The target was a biotin-requiring enzyme from Bacillaceae, or possibly one domain of it.

Target sequence: MFQKIHEVSSFEQGKIAEVYVKPLEYVYEWEPLFTIQTENGSLAKVHVGASGIIKDIHVTAGETIKADTVLAVIEDDLKLSGSD

Starting antibody Fv, numbered sequentially along each chain: VH: QVQLPESGPRLVKPSETLSLTCSVSGESSSSVSYLWTWIRQHPGKGLEWIGNILDSGSTHYSPSLKTRLTISIDTSKNQFYLRLNSATAADTAVYYCARYPLYSSDLLYVDFQRVVWGQGTTVTVSS VL: DIVMTQSPLSLPVTPGEPASISCRSSQSDPNDKLSKFLDWYLQKPGQSPQLLIYLLSVRASGVPDRFSGSGSGTYFTLKISRVEAEDVGVYYCMQDYRMPYTFGQGTKVEIK

Backbone model:
């Protein structure tokens, strides 16, 4: 079975505000995964442009992260972007 | 002082195609990607999300409009477009474009506080 | 589609008094996720919509603390603790949890 694994990594330094997903949960394209409090105090919502199964969550609410911190691992179900 | 002026014909006849352009002014070239959004406001009813496009060309359309709707982008012109075929009176609305900063092509960080809305353009669909 | 229903649709107010606007969703989520992605917008007369509250209860930059958002399940509330004349306009709730993103019908707030 061929599967595509996405590591969802942070683009920006900050602090995990909330985690909305759990291991083994199916997520739809553009479903929000986390919120991150940026250094300026604003909140940003984190999405991924793929759908599939959450394989692992590497962070918890309150955790400080930096750029390139892996937040989650998603097994892509290989559906085409923009199909719905 | 970035602005998103919307432009296009203000009067569209029924069955014709409604076409709008959103341009960016007040900004030099940017290394940040964006989530580009069309929203419309019906007389006396309110706001309706139409759809999104990323700089990559990936789109999401409202299911109620999907069969008539095309959203596209020309990154070389810094313009993004709305086409709605087979217009009816129900498409009469103020049309807004908006954009949200999007950080990284692999992650889709949407920064709500840095959203920029256009001023809106009124389109009337009438004989 | 998740339908957002606001109440009241028209809200005459007296400056200095509190005001409350409710918003209901047609669907819920087992983990109460929808409530976490509820936003409120204000459209002042002649202006584009502006963000007031996002992520249920977080005030956008520059929004006075007299505005507060709350809720859970399918029922959400925007409160204004002491209405001011500048608060007139149309208030919209919106869910951006699941596409298609949907707005309430709007609540027009105006001075009595």
């Amino acid at each position: 079975m061929f599967q595509k694994i996405h590591e969802v990594s942070s683009f920006e330094q900050g602090k995990i505000a909330e985690v909305y997903v759990k291991p083994l949960e199916y997520v739809y394209e553009w479903e929000p995964l986390f919120t991150i409090q940026t250094e300026n105090g604003s909140l940003a919502k984190v999405h991924v442009g793929a759908s599939g199964i959450i394989k692992d969550i590497h962070v918890t609410a309150g955790e400080t992260i930096k750029a390139d911190t892996v937040l989650a691992v998603i097994e892509d179900d290989l559906k085409l972007s923009g199909s719905d | 002082q970035v602005q998103l002026p919307e432009s296009g014909p203000r009067l569209v006849k029924p069955s014709e195609t409604l076409s709008l352009t959103c341009s960016v002014s007040g900004e030099s070239s940017s290394s940040v990607s964006y989530l580009w959004t069309w929203i419309r406001q019906h007389p006396g009813k309110g706001l309706e999300w139409i759809g999104n496009i990323l700089d990559s060309g990936s789109t999401h359309y409202s299911p109620s409009l999907k069969t008539r709707l095309t959203i596209s982008i020309d990154t070389s012109k810094n313009q993004f477009y709305l086409r709605l075929n087979s217009a009816t009176a129900a498409d009469t609305a103020v049309y807004y474009c908006a954009r949200y900063p999007l950080y990284s092509s692999d992650l889709l960080y949407v920064d709500f506080q840095r959203v920029v809305w256009g001023q809106g353009t009124t389109v009337t669909v009438s004989s | 589609d998740i339908v957002m229903t606001q109440s009241p649709l028209s809200l005459p107010v007296t400056p200095g008094e509190p005001a409350s606007i409710s918003c209901r969703s047609s669907q819920s989520d087992p983990n109460d996720k929808l409530s976490k992605f509820l936003d409120w917008y204000l459209q002042k007369p002649g202006q584009s919509p502006q963000l007031l509250i996002y992520l249920l209860s977080v005030r956008a930059s520059g929004v006075p603390d007299r505005f507060s958002g709350s809720g859970s399940g399918t029922y959400f509330t925007l409160k204004i603790s002491r209405v001011e004349a500048e608060d007139v306009g149309v208030y919209y709730c919106m869910q951006d949890y699941r596409m298609p993103y949907t707005f309430g019908q709007g609540t027009k707030v105006e001075i009595k």

All structures here were predicted, and each verdict on binding was computed from them rather than measured.

The first step made the heavy-chain replacements V32G in CDR-H1, and L108M and F112L in CDR-H3. V32 had no lasting contact, L108 lay against target W30, H47 and V48, and F112 against target K45. The variant was predicted to bind better and became the parent. M108 let go of V48 but kept W30, H47 and a main-chain hydrogen bond to H47, while L112 stayed on K45. These contacts did not explain the gain.

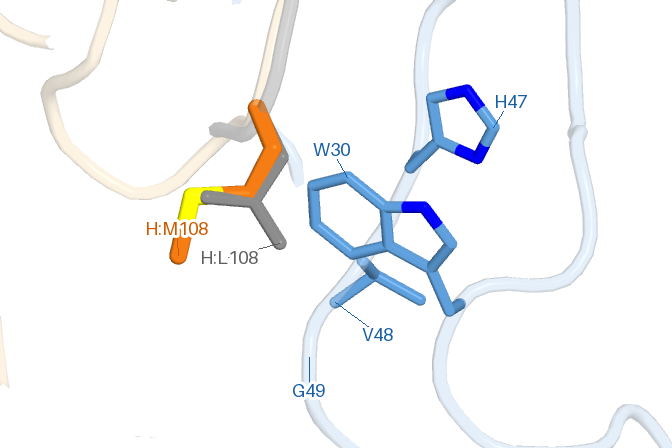
Heavy-chain L108M, with the old side chain gray, the new one orange, and target W30, H47, V48 and G49 blue. Throughout, dashed lines are the polar contacts of just the one model drawn; only those that persist from model to model count as bonds in the text.

Next came heavy-chain Y109N and V110A in CDR-H3, with light-chain L55Y in CDR-L2. Y109 had sat among target S10, F11, I36 and V46, V110 against target W30 and H47, and L55 against target T35, L43 and K45. This combination came out far behind in the prediction. It could not be placed reliably on the target, so its contacts were unknown. Loss of nonpolar bulk from CDR-H3 or crowding by the new tyrosine could have been responsible.

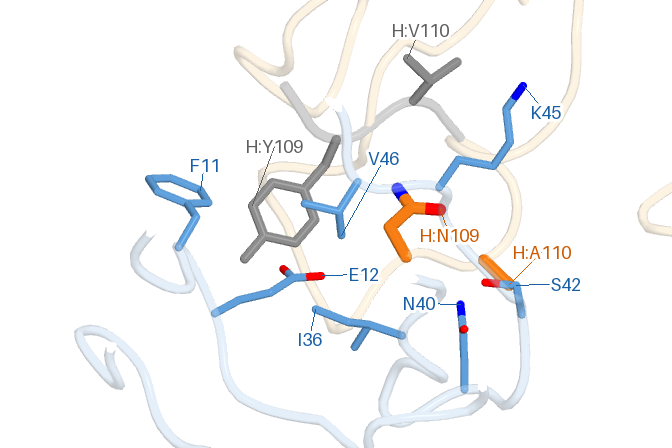
Heavy-chain Y109N and V110A, laid onto the parent's pose near target F11, I36, K45 and V46.

Heavy-chain S105A in CDR-H3 was then combined with light-chain F37Y in CDR-L1 and R98D in CDR-L3. S105 had grazed target F11, F37 had rested on target Y20, P32 and K45, and R98 had touched target Y28 and formed a salt bridge with target E31. Predicted binding was far worse than the parent's. Again no dependable pose emerged. An aspartate facing E31 would turn attraction into repulsion, a plausible cause that was not tested alone.

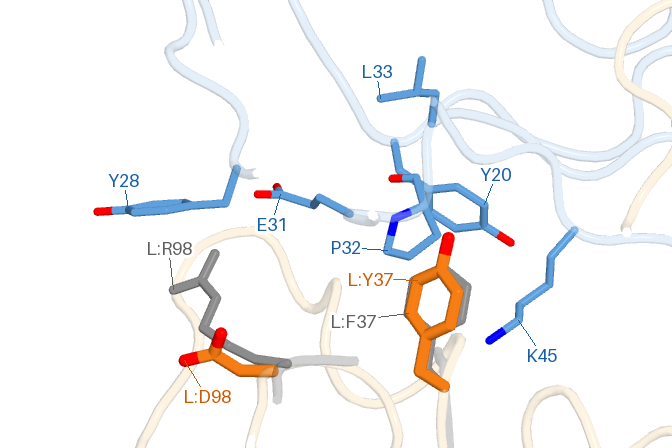
Light-chain F37Y and R98D, laid onto the parent's pose near target Y20, Y28, E31, P32 and K45.

The fourth step paired heavy-chain L107E and Y109P. L107 had covered target V8, S9 and V46, and Y109, besides its packing, had hydrogen-bonded to target S10 and the F11 backbone. The pair was predicted to bind worse. E107 found no stable partner, P109 only brushed target S10 and A44, and heavy-chain M108 between them lost target W30 and H47. A charge on a largely nonpolar patch and a proline's constrained backbone probably unsettled this stretch.

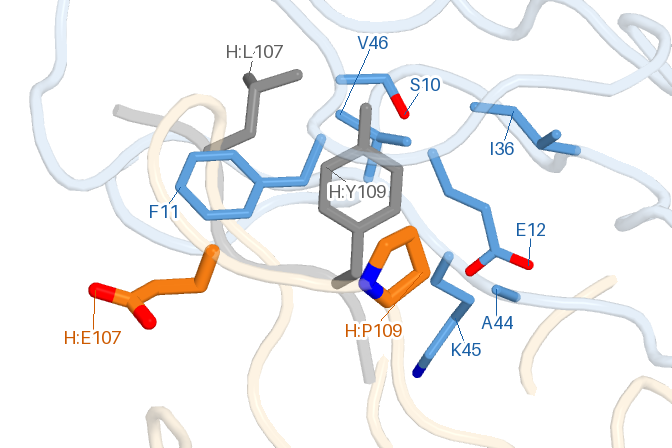
Heavy-chain L107E and Y109P beside target S10, F11, A44 and V46.

Heavy-chain Y109P was also tried with heavy-chain V110L and the light-chain framework replacement Y54L. Y109 had occupied the patch around target F11, V110 had lain on target W30 and H47, and Y54 had hydrogen-bonded to the backbone of target L43. In the prediction, the variant came out behind the parent. L110 kept the valine's contacts, but P109 reached only target V46 and L54 disengaged. Heavy-chain M108 again lost its bond to H47, suggesting that a neighbouring proline disturbed the backbone pairing.

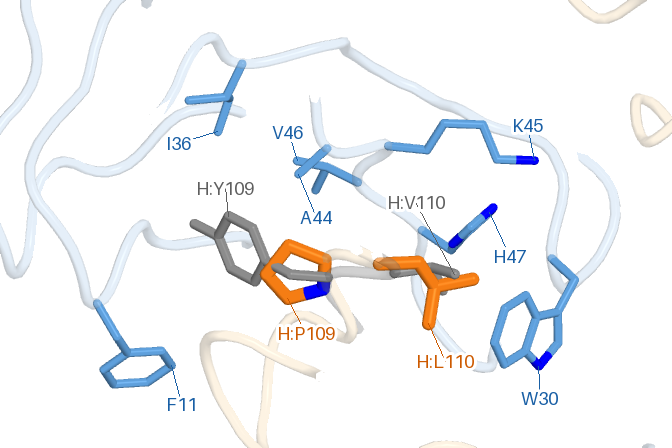
Heavy-chain Y109P and V110L beside target F11, W30, V46 and H47.

The sixth step introduced heavy-chain S104M and R114E, both in CDR-H3. S104 had just reached target F11, and R114 target N40. The design was predicted to bind far better, and both replacements passed into the parent. M104 still only skimmed F11 and E114 held nothing steadily, but elsewhere heavy-chain S58 gained a hydrogen bond to target E29, and heavy-chain L102 met target W30.

In models of this new parent, CDR-H3 had also slipped along the target by one residue. Heavy-chain L107 moved to target H6 and G49, M108 to the patch around target V8, V46 and L71, and Y109 onto W30. The main-chain bonds to target H47 and K45 now came from heavy-chain Y109 and D111. The benefit was therefore probably indirect, through the seating of the loop, and could not be assigned to either replacement.

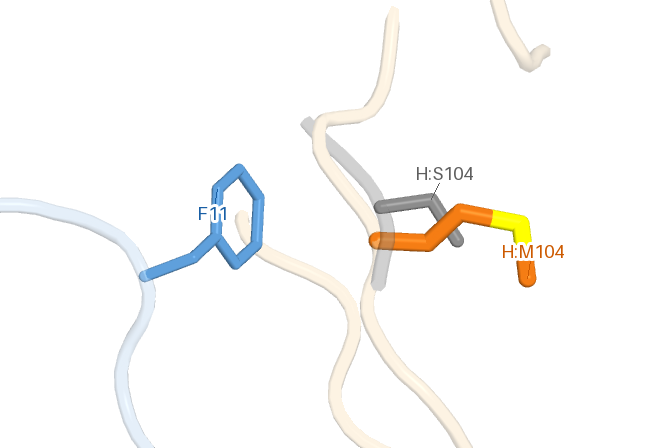
Heavy-chain S104M beside target F11.

Heavy-chain S58Y in CDR-H2 followed, with heavy-chain L107Y and light-chain L55M. S58 had bonded to target E29, L107 had contacted target H6 and the G49 backbone, and L55 had spanned target T35, L43 and K45. The prediction put this variant behind the new parent. Y107 preserved the leucine's contacts, whereas Y58 traded E29 for a faint touch on target S81, and M55 lost L43. Either loss might have mattered.

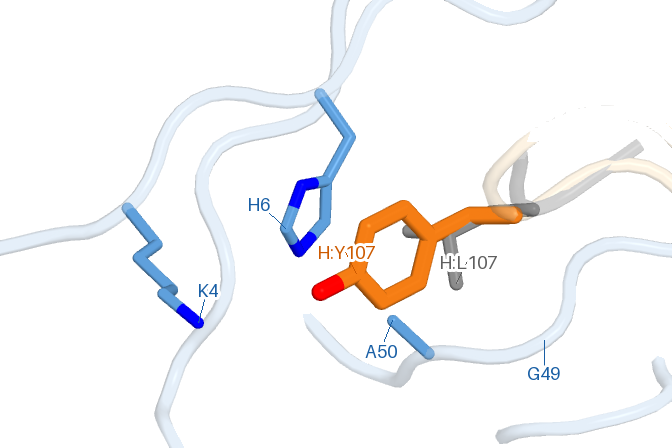
Heavy-chain L107Y beside target K4, H6, G49 and A50.

The eighth step made heavy-chain L35F in CDR-H1 and L54V in CDR-H2, where both leucines had leaned on target W30. Predicted binding was about the same, and the parent was retained. Both new side chains still met W30, although heavy-chain H60 no longer packed there. The rim around this tryptophan seemed to tolerate nonpolar residues of different sizes, at least in this pairing.

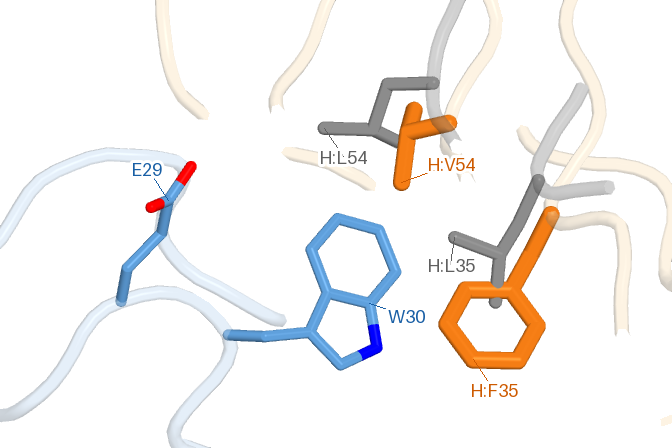
Heavy-chain L35F and L54V beside target E29 and W30.

Heavy-chain L54F and Y109R were next joined with light-chain L55M. L54 had touched target W30, Y109 had lain over target W30 and G49 while bonding to H47, and L55 had contacted target T35, L43 and K45. The result came out far behind in the prediction. F54 held W30, but R109 merely grazed K45, which M55 no longer reached. Exchanging an aromatic ring for a flexible, charged side chain looked the likeliest cause.

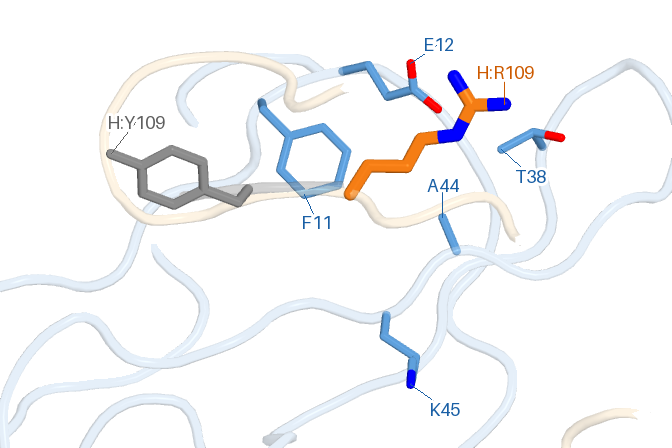
Heavy-chain Y109R near target F11, E12, A44 and K45, with the parent laid onto the variant's pose.

The tenth step made light-chain K33V, L55I and Y101V, one in each CDR. K33 had formed a salt bridge with target E25 and a hydrogen bond to the Y20 backbone, L55 had sat on target T35, L43 and K45, and Y101 had brushed target W30. This design was predicted to bind worse. V33 lay against target Y20 and P32, I55 lost T35, and V101 had no regular partner. A new salt bridge from light-chain D39 to K45 apparently did not offset the losses, which included the polar bonds that valine could not make in place of K33.

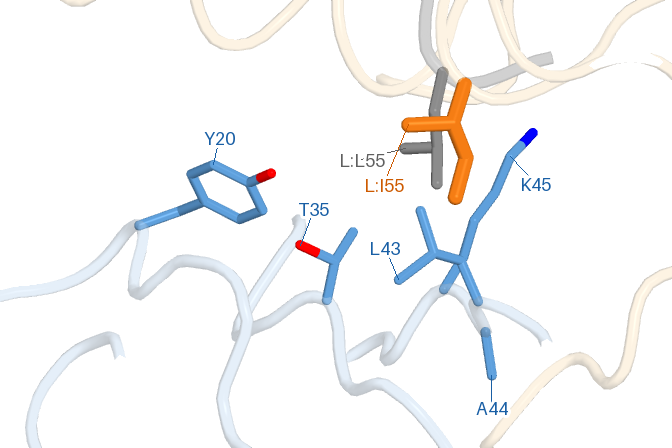
Light-chain L55I beside target T35, L43 and K45.

Then came heavy-chain D106V and D111E with light-chain F37I. D106 had lightly touched target E7, D111 had paired with the backbone of target K45, and F37 had covered target Y20, P32 and K45. In the prediction the variant fell far behind. The pose shifted, E111 lacked the backbone bond, I37 lost K45, and heavy-chain L107 returned from target H6 to V8, S9 and V46. The replacements together seemed to undo the loop's newer seating.

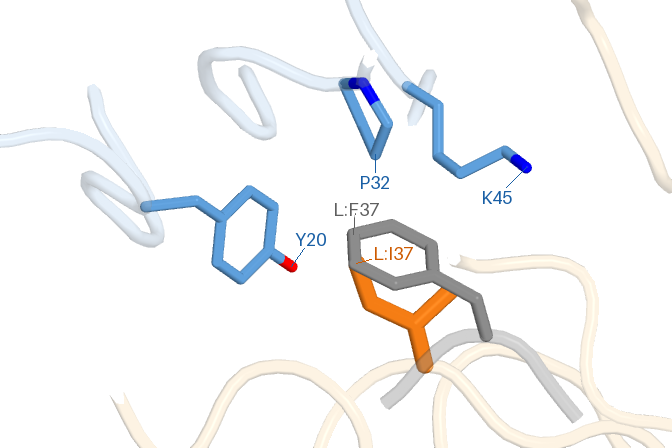
Light-chain F37I beside target Y20, P32 and K45.

The twelfth step made heavy-chain M104E, M108I and Y109M. M104 had skimmed target F11, M108 had nestled among target V8, S9, S10, V46 and L71, and Y109 had engaged target W30, H47 and G49. Binding was predicted to be worse. E104 made no persistent contact, while I108 and M109 kept only glancing ones around V46. A beta-branched residue at 108 and the missing ring at 109 may each have loosened the centre of the interface.

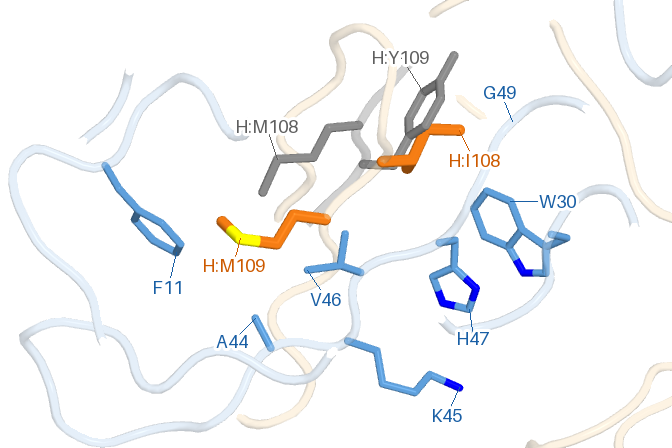
Heavy-chain M108I and Y109M beside target W30, K45, V46, H47 and G49.

Heavy-chain D106Q and Y109F were then tested with light-chain Y54N. D106 had been at the edge of target E7, Y109 on target W30, H47 and G49, and Y54 bonded to the backbone of target L43. The set came out behind in the prediction. Q106 and F109 reproduced the old contacts, but N54 did not reach L43, and heavy-chain S58 lost target E29. Shortening light-chain Y54 was thus a likelier cause than removing the hydroxyl of Y109, though neither was isolated.

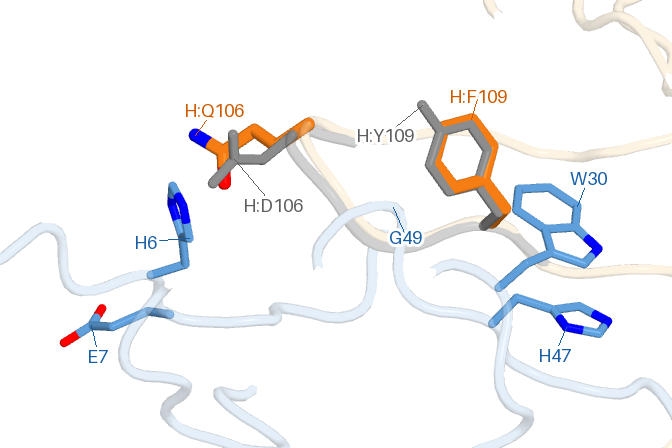
Heavy-chain D106Q and Y109F beside target E7, W30, H47 and G49.

The fourteenth step was heavy-chain Y103R alone, at a CDR-H3 position that had rested against target F11. It was predicted to bind better and was carried into the parent. R103 kept F11 and added a salt bridge to target E12, while heavy-chain V110 gained target I36 and heavy-chain S58 released target E29. Arginine probably suited this spot because its aliphatic stem could cover the ring while its charged tip reached the adjacent acid.

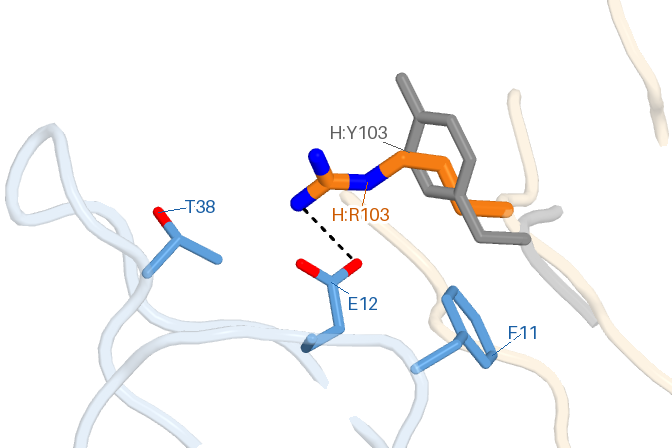
Heavy-chain Y103R beside target F11, E12 and T38.

Heavy-chain M108L then restored the starting residue where methionine had contacted target V8, S10, F11, V46 and L71. The variant came out about level in the prediction, so methionine stayed. Leucine kept all those partners except S10, suggesting that either side chain could fill this nonpolar patch.

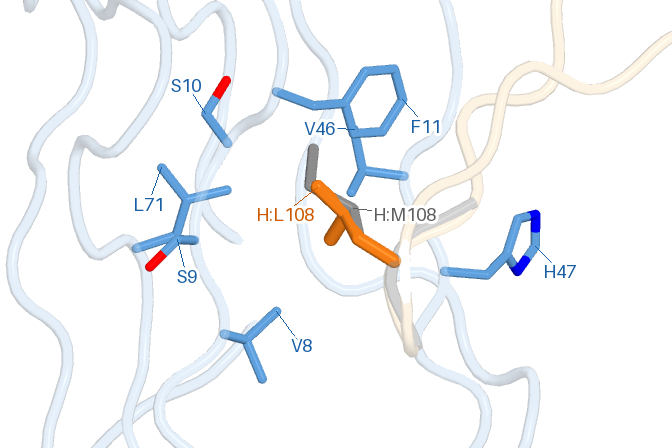
Heavy-chain M108L beside target V8, S10, F11, V46 and L71.

The sixteenth step made heavy-chain Y109R by itself. The tyrosine had lain across target W30, H47 and G49, with a main-chain bond to H47. This variant was predicted to bind far worse. R109 retained W30, H47 and the bond, losing only G49, which seemed little for so large an effect. Presumably the flat ring fitted this surface much better than a mobile, charged group that was costly to bury.

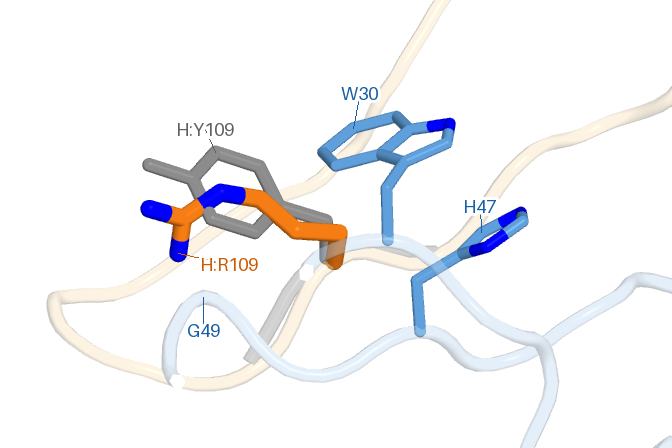
Heavy-chain Y109R beside target W30, H47 and G49.

Heavy-chain L107G replaced a residue that had pressed against target H6 and G49 and paired with the G49 backbone. It came out far behind the parent in the prediction. G107 made only faint contacts with target V8, S9, V46 and H47, and light-chain K33 no longer packed against target Y20. Glycine probably both removed an anchor and left the loop too flexible to hold its backbone pairing.

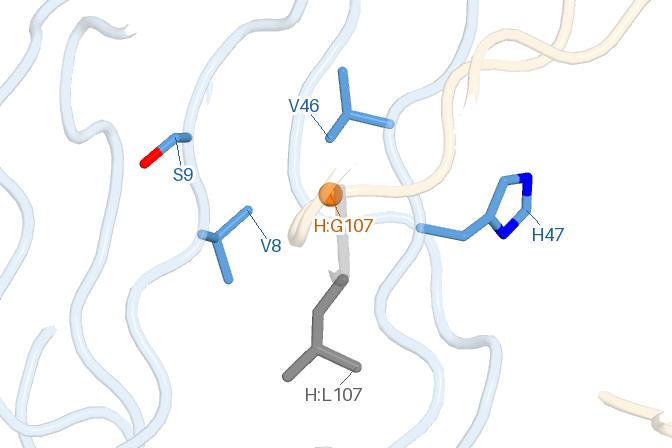
Heavy-chain L107G near target V8, S9, V46 and H47, with the parent laid onto the variant's pose.

The best design overall came from the fourteenth step and carried heavy-chain V32G, Y103R, S104M, L108M, F112L and R114E, with the light chain unchanged. It was predicted to bind far better than the starting antibody, and its interface was modelled with confidence.

Its sequence: VH: QVQLPESGPRLVKPSETLSLTCSVSGESSSSGSYLWTWIRQHPGKGLEWIGNILDSGSTHYSPSLKTRLTISIDTSKNQFYLRLNSATAADTAVYYCARYPLRMSDLMYVDLQEVVWGQGTTVTVSS VL: DIVMTQSPLSLPVTPGEPASISCRSSQSDPNDKLSKFLDWYLQKPGQSPQLLIYLLSVRASGVPDRFSGSGSGTYFTLKISRVEAEDVGVYYCMQDYRMPYTFGQGTKVEIK

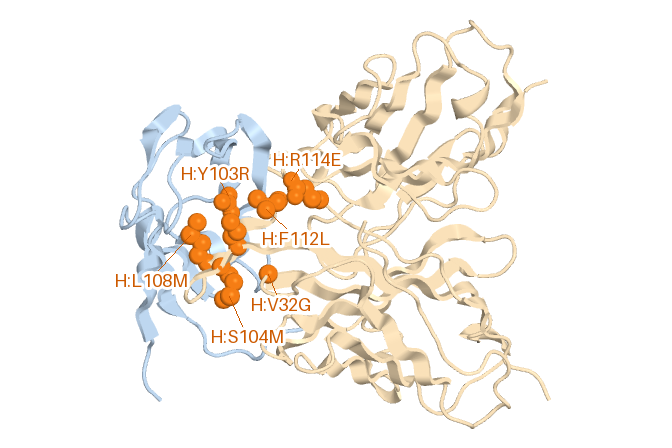
The whole final complex, with the target pale blue, the binder pale orange, and side chains that differ from the start as orange spheres.

The predictions favored a binder whose CDR-H3 ran along the target backbone, with heavy-chain 107, 109 and 111 hydrogen-bonded to target G49, H47 and K45. Single replacements gave the clearest heavy-chain preferences: arginine at 103 for target F11 and E12, leucine over glycine at 107, methionine or leucine at 108 for the patch around target V46, and tyrosine over arginine at 109. Heavy-chain M104 and E114 were favored as a pair despite making little contact.

Around that core, the favored models enclosed target W30 with nonpolar side chains at heavy-chain 35, 54 and 102 and light-chain 99. Light-chain F37 and L55 packed against target K45, which formed a salt bridge with light-chain D96, while light-chain K33, K36 and R98 supplied positive charges for target E25, E18 and E31. On the weaker evidence of combined replacements, the predictions also argued against proline at heavy-chain 109, shortening light-chain Y54, and removing or reversing the charges at light-chain 33 and 98.